Interviewer: This site on the bacterial HTH-type transcriptional regulator YodB mixes small nonpolar patches with charged side chains and exposed backbone. How does a binder cover it without leaving polar groups short of partners?

The target sequence is: MARREQLADNTHEPLAKLLRILSSPWTMLLLHRLHVEGPKRFGELKRRLGAISTKTLTERLRMLEGEGWLTRHYEPTVPPQVTYAITERVLELDGVMQELDRIAERWYGQDRK

The starting 83-residue minibinder is: SPLRLIKIYIFDSENNPITSVRLRVRARPSSEPGPDLLKFRFRWRGEELSVFVGGAGSTGLSEEELRELARRAMEEALRRLFQ

A model of the two together, with the target as the first chain:
Amino acid sequence: MARREQLADNTHEPLAKLLRILSSPWTMLLLHRLHVEGPKRFGELKRRLGAISTKTLTERLRMLEGEGWLTRHYEPTVPPQVTYAITERVLELDGVMQELDRIAERWYGQDRK
Amino acid sequence: SPLRLIKIYIFDSENNPITSVRLRVRARPSSEPGPDLLKFRFRWRGEELSVFVGGAGSTGLSEEELRELARRAMEEALRRLFQ
Repeated sequence: MARREQLADNTHEPLAKLLRILSSPWTMLLLHRLHVEGPKRFGELKRRLGAISTKTLTERLRMLEGEGWLTRHYEPTVPPQVTYAITERVLELDGVMQELDRIAERWYGQDRK
Repeated sequence: SPLRLIKIYIFDSENNPITSVRLRVRARPSSEPGPDLLKFRFRWRGEELSVFVGGAGSTGLSEEELRELARRAMEEALRRLFQ
């Protein structure tokens, strides 16, 4: 059996999980739209994301809701209306993103003329 | 009791976002958890506005308490914006 170097299994590390979710395709833009523009129905969100497919958006919303990052408001109209919003968990993350933006400006802000 | 983050989102009658307000609310013990996202409608200067409260379920506040919180937050935010 060929030896392979496996120093640590990071699949259970909380930070690694957070970073994998954040870095998945469309997730950052999706969270940004909901944060800045507020709650949206599926079609509104799809339009604001641009080239995302219906299948991909459905999968992302399901995953993010399952992780507790999104929630839904249901109105029992005909047809039913479902509106998506970020949760408190994502609101906590916004402060971290603001700190990253501040750091990035310090490190790379001189690259602008 | 811990502080919980909520966000109030304010929309005009055409479903366009106007503004939002982030609040920290002291959680209250509750025997009946509520929905995490609530929607209320209020009139403002002759227009019906829609106001969402995100993070509502973690507060332990009743729907009536959350409605009053949302109304006050909306009025303050719109006053600052359109004074």

Designer: Each replacement changes that balance, and each design is compared with the best design so far. Every structure and binding effect here is computed rather than measured.

Interviewer: Binder L37, on strand 3, rests against target T71, R72, H73 and A85. Is L37V an upgrade?

Designer: No, a predicted downgrade, with no reliable bound arrangement. In this setting, the shorter valine may leave too little packing. Leucine stays.

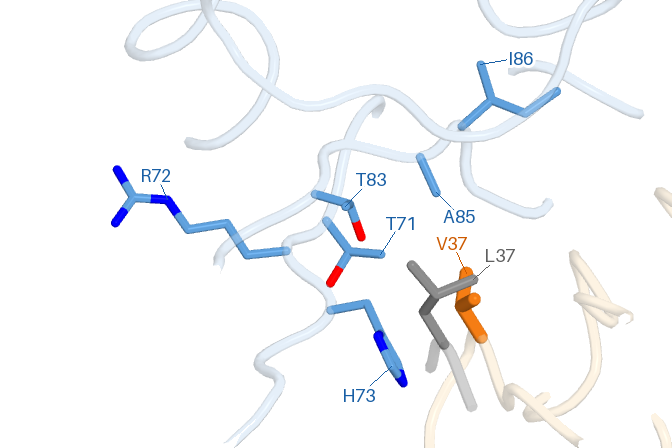
L37V near target T71, R72, H73 and A85, with the old side chain gray, the new one orange and target residues blue. These views use one predicted model apiece and draw its polar contacts as dashes; some don't hold up in repeat predictions, and the text doesn't count them.

Interviewer: On binder strand 1, L5 touches target E88, L91 and E92 and makes a backbone hydrogen bond to E88, while F11 covers target G38 and P39. Summarise the binding consequence of L5I+F11Q.

Designer: Greatly reduced predicted binding, and an uncertain placement. Isoleucine's branching or the lost ring could be responsible, but the pair cannot tell us which.

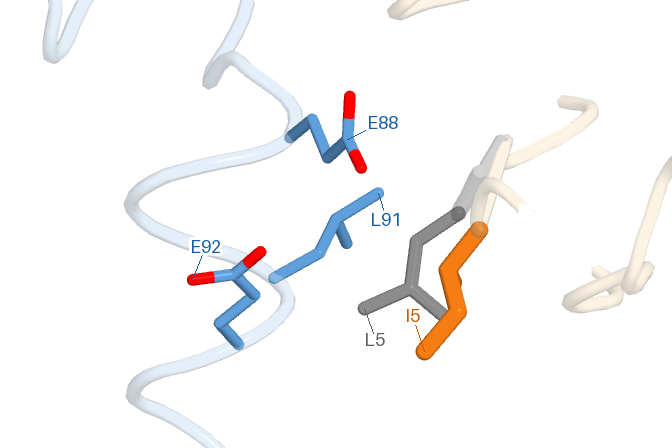
L5I laid onto the earlier design's pose, near target E88, L91 and E92.

Interviewer: Binder loop residue D36 touches target T71, and F52 on strand 4 meets target P39, H73 and T83. Does D36E+F52W enhance binding?

Designer: Yes, it enhances predicted binding, and both replacements carry forward. E36 touches target T71 and T87 and hydrogen-bonds to the backbone of target E88. W52 keeps the same partners, though binder K39 leaves target H73. Longer reach, a broader ring or both may help.

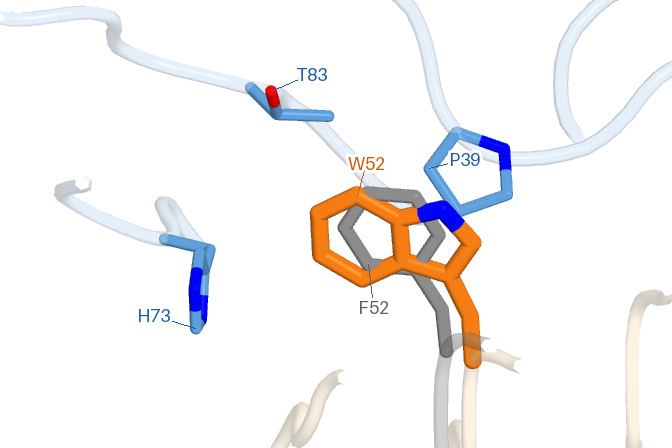
F52W beside target P39, H73 and T83.

Interviewer: Binder K39, on strand 3, forms a salt bridge with target E75. Does K39I show enhanced affinity over the best design so far?

Designer: No, predicted affinity is sharply diminished, and no convincing complex emerges. Isoleucine cannot pair with a carboxylate, which probably explains the loss.

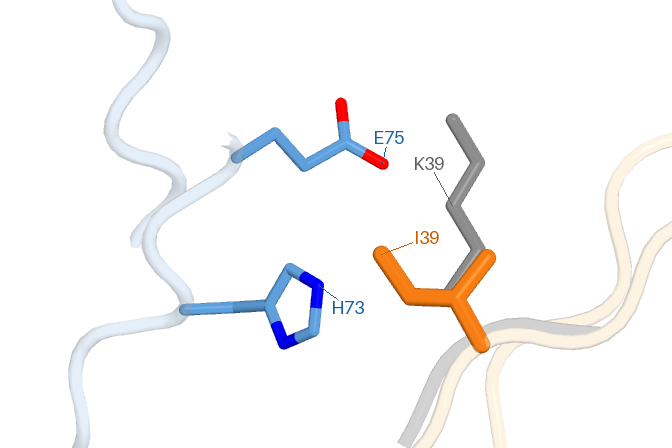
K39I near target H73 and E75.

Interviewer: On binder strand 1, R4 forms a salt bridge with target E88, and I6 grazes target L91. Tell me plainly whether R4K+I6V helps or harms.

Designer: Neither, really, as modelled, so it is not kept. K4 only brushes target E88, and V6 remains marginal. That salt bridge seems dispensable.

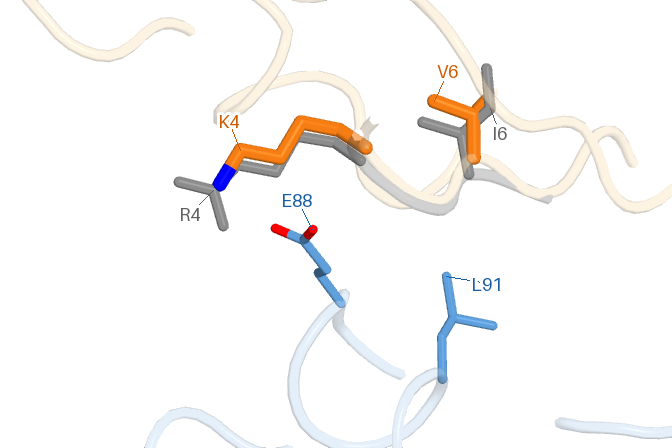
R4K+I6V near target E88 and L91.

Interviewer: Binder F11 lies over the target's G38 and P39 loop. Is F11H an upgrade?

Designer: Yes, a predicted upgrade, and it is kept. Histidine preserves that packing and hydrogen-bonds to the backbone of target E37, so a polar ring seems to suit this loop. Binder N15 also gains a hydrogen bond to the backbone of target P39, and binder P17 meets target E37.

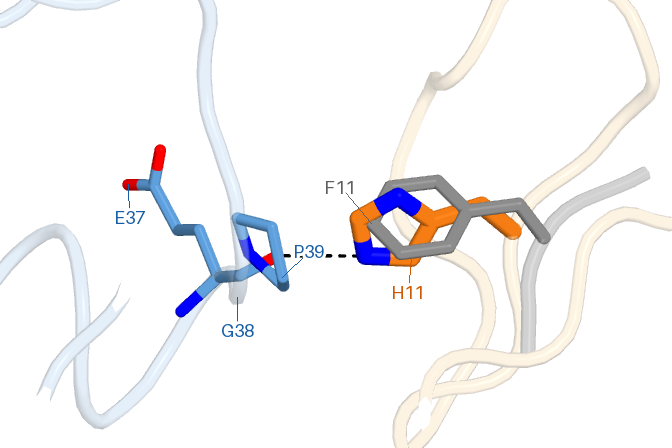
F11H beside target E37, G38 and P39.

Interviewer: Binder K39 now touches target H73 and pairs with target E75, close to the target's positive R41. What is the binding consequence of K39R?

Designer: Essentially unaltered predicted binding, so lysine stays. Arginine loses the H73 contact but keeps the salt bridge, suggesting that charge matters most here.

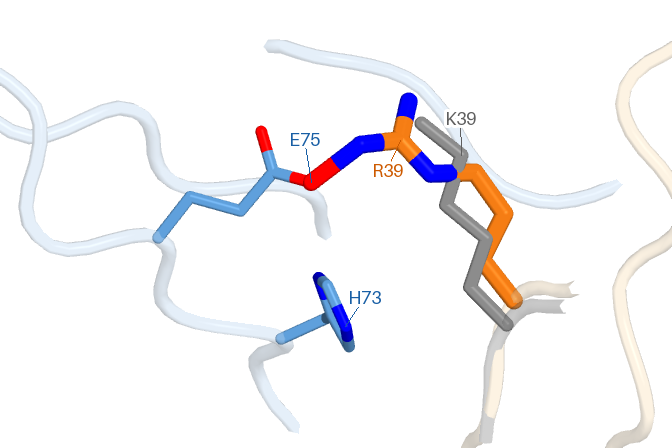
K39R near target H73 and E75.

Interviewer: Binder E14, in a loop, scarcely reaches target E44. Does E14D enhance binding?

Designer: No, it reduces predicted binding. Aspartate makes the same faint contact, so the interface offers no clear explanation.

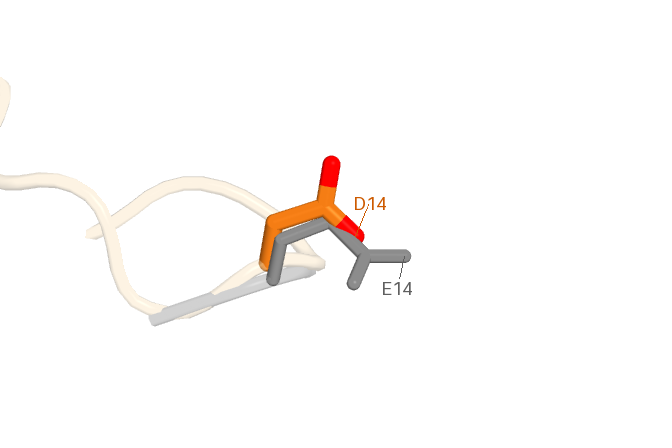
E14D, with no target residue close enough to be drawn.

Interviewer: Binder L5 now touches target L91, and binder L37 meets target P39, T71, H73 and A85. Does L5Y+L37Q show enhanced affinity?

Designer: No, predicted affinity is greatly diminished, with no dependable pose. Tyrosine may be too bulky, or glutamine too polar for its patch, but neither is isolated.

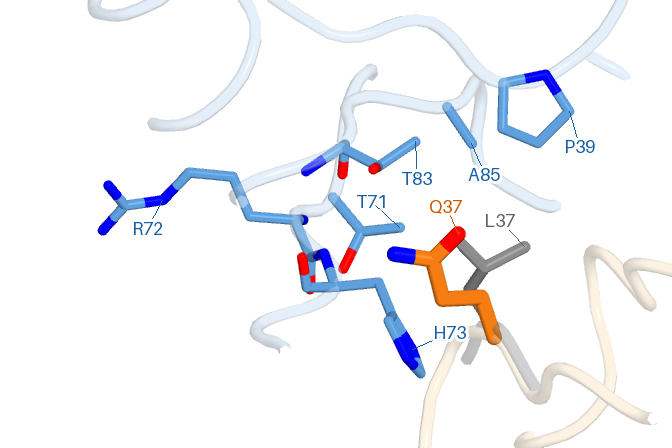
L37Q laid onto the earlier design's pose, near target P39, T71, H73 and A85.

Interviewer: Binder L5 leans on target L91, while R22 on strand 2 forms a salt bridge with target D94. Does L5M+R22Q help or harm?

Designer: Neither, really, in the prediction, and the pair is set aside. Methionine keeps the L91 contact, while Q22 only skims target H35, L91 and D94. A flexible nonpolar chain apparently serves at position 5, and this salt bridge looks optional.

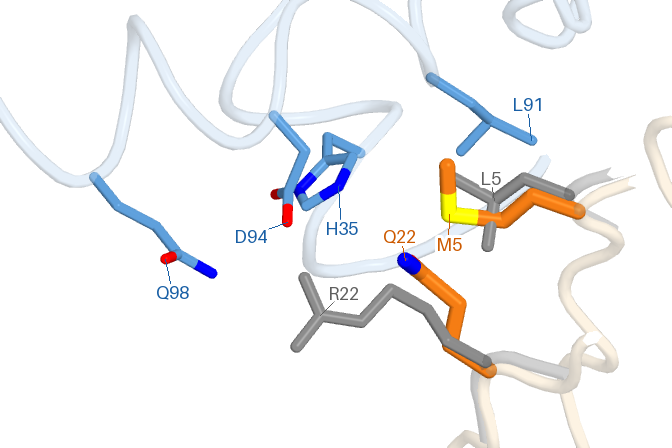
L5M+R22Q near target H35, L91, D94 and Q98.

Interviewer: Binder E14 grazes target E44, and binder E36 touches target T71 and T87 while hydrogen-bonding to the E88 backbone. Is E14L+E36K an upgrade?

Designer: No, a large predicted downgrade, leaving the binder's placement unresolved. Lysine cannot accept a hydrogen bond as glutamate does, which may matter, but position 14 is sensitive too.

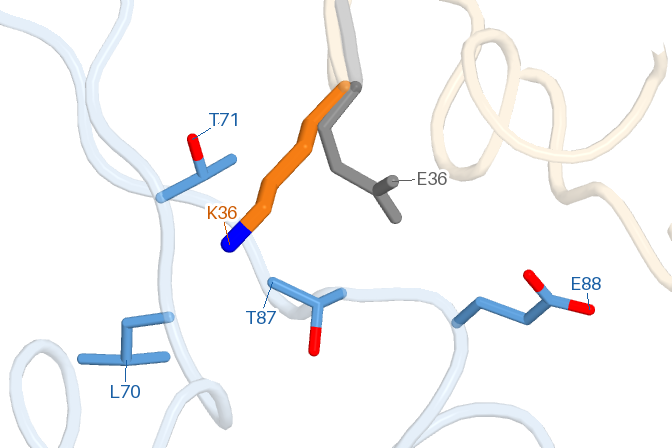
E36K laid onto the earlier design's pose, near target T71, T87 and E88.

Interviewer: Binder L5 contacts target L91, and binder loop residue N15 hydrogen-bonds to target E44 and the P39 backbone. Summarise the consequence of L5A+N15E.

Designer: Reduced predicted binding. A5 hardly reaches target E88 or L91, and E15 has no steady partner. Lost packing, lost hydrogen bonds and repulsion from target E44 could each contribute.

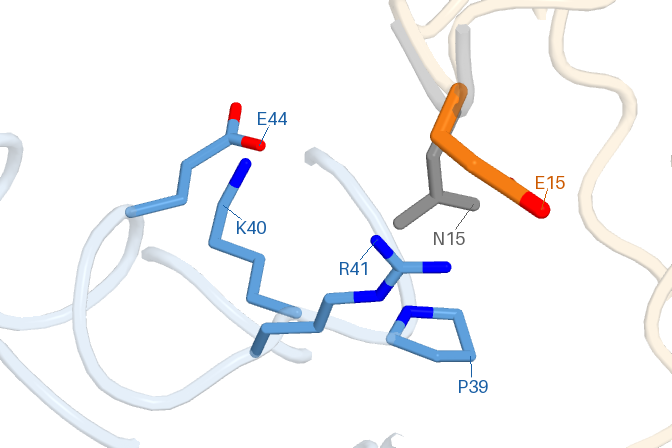
N15E near target P39, K40, R41 and E44.

Interviewer: Binder Y9, on strand 1, sits against target G38 and P39. Does Y9F enhance binding?

Designer: No, it sharply reduces predicted binding, and no trustworthy pose remains. Only the hydroxyl is removed, so it seems important, although the packing contacts do not explain why.

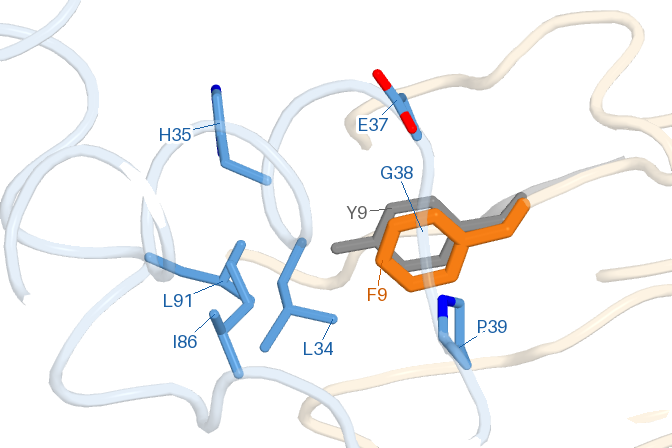
Y9F laid onto the earlier design's pose, near target H35, E37, G38 and P39.

Interviewer: Binder L37 covers target P39, T71, H73 and A85, while G54 on strand 4 just brushes target L91. Does L37V+G54V show enhanced affinity over the best design so far?

Designer: Yes, predicted affinity is enhanced, and both carry forward. V37 gives up target P39, while V54 meets target P39 and I86. Binder Y9 gains contact with target H35 and E37, plus a hydrogen bond to the H35 backbone. V54 may compensate for the shorter V37, which fares worse alone in the starting design, but other positions also differ between those cases.

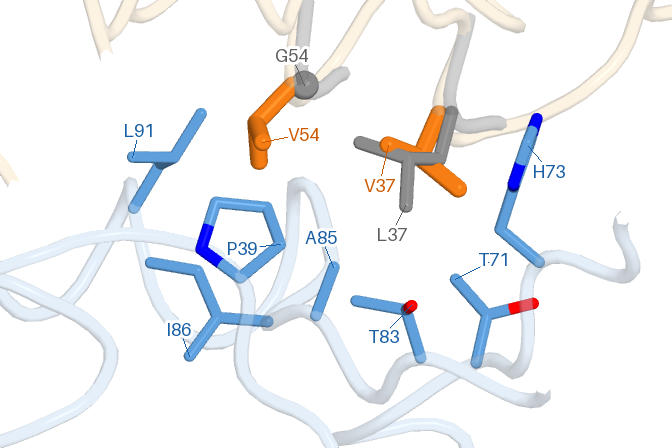
L37V+G54V near target P39, T71, H73, A85 and I86.

Interviewer: Binder V37 touches target T71, H73 and A85. Plainly, does V37M help or harm?

Designer: Neither, really, by prediction, so valine stays. Methionine additionally reaches target P39 and R72, perhaps to little effect because binder V54 already covers P39.

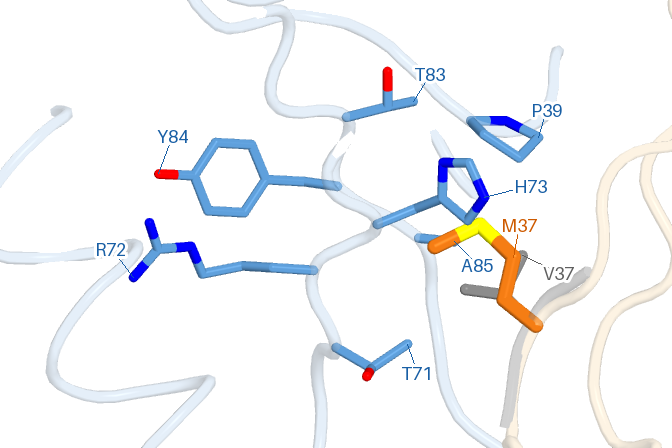
V37M near target P39, T71, R72, H73 and A85.

Interviewer: Binder W52 spans target P39, H73 and T83. Is W52L an upgrade?

Designer: No, a large predicted downgrade. Leucine retains only target P39. Binder H11 also loses target G38, and binder N15 loses its hydrogen bonds to the target, suggesting that the broad ring steadies neighbouring contacts.

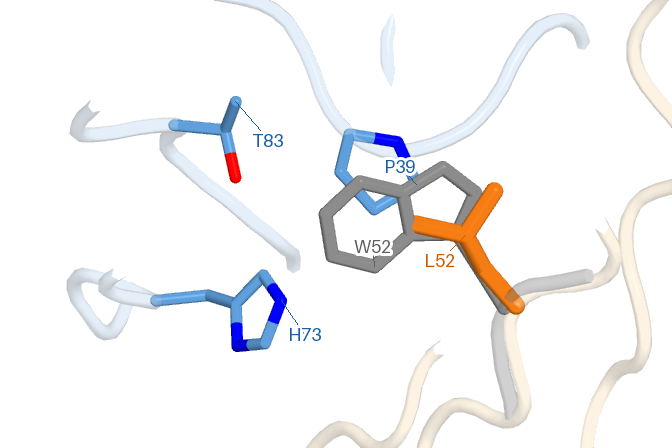
W52L beside target P39, H73 and T83.

Interviewer: Which design is best overall?

Designer: The one carrying F11H+D36E+L37V+F52W+G54V. It is predicted to bind far better than the start, with a confidently modelled interface.

Its sequence is: SPLRLIKIYIHDSENNPITSVRLRVRARPSSEPGPEVLKFRFRWRGEELSVWVVGAGSTGLSEEELRELARRAMEEALRRLFQ

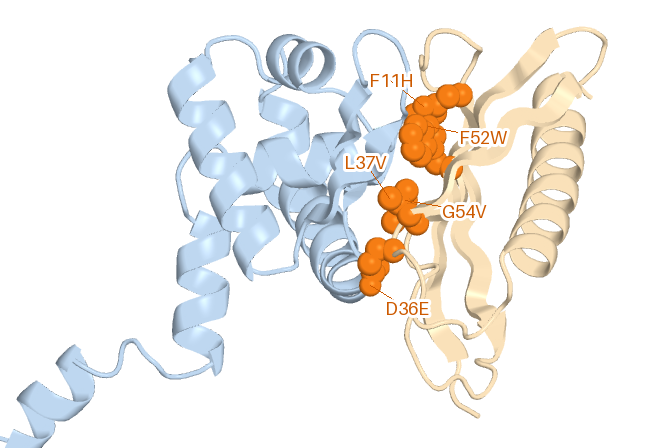
The whole final complex, with the target pale blue, the binder pale orange and side chains that differ from the start as orange spheres.

Interviewer: What does this target want from a binder?

Designer: The predictions favor nonpolar coverage of target P39 and the nearby strands. That means a broad aromatic at binder position 52, with nonpolar side chains at 37 and 54 chosen together. Around the target loop, they favor side chains that hydrogen-bond to its backbone: binder Y9, H11 and probably N15.

They also favor a positive charge at binder position 39, facing target E75, whereas the salt bridges from binder R4 and R22 seem negotiable. Binder E36 and leucine or methionine at position 5 look suitable, though that evidence comes from paired replacements. Binder E14 is worth keeping, for reasons the contacts leave unclear.

On the binder, the predictions argue against shrinking W52 to leucine, removing the Y9 hydroxyl or making position 39 nonpolar. More tentatively, they discourage an acid at 15, a lysine at 36 and a polar side chain at 37.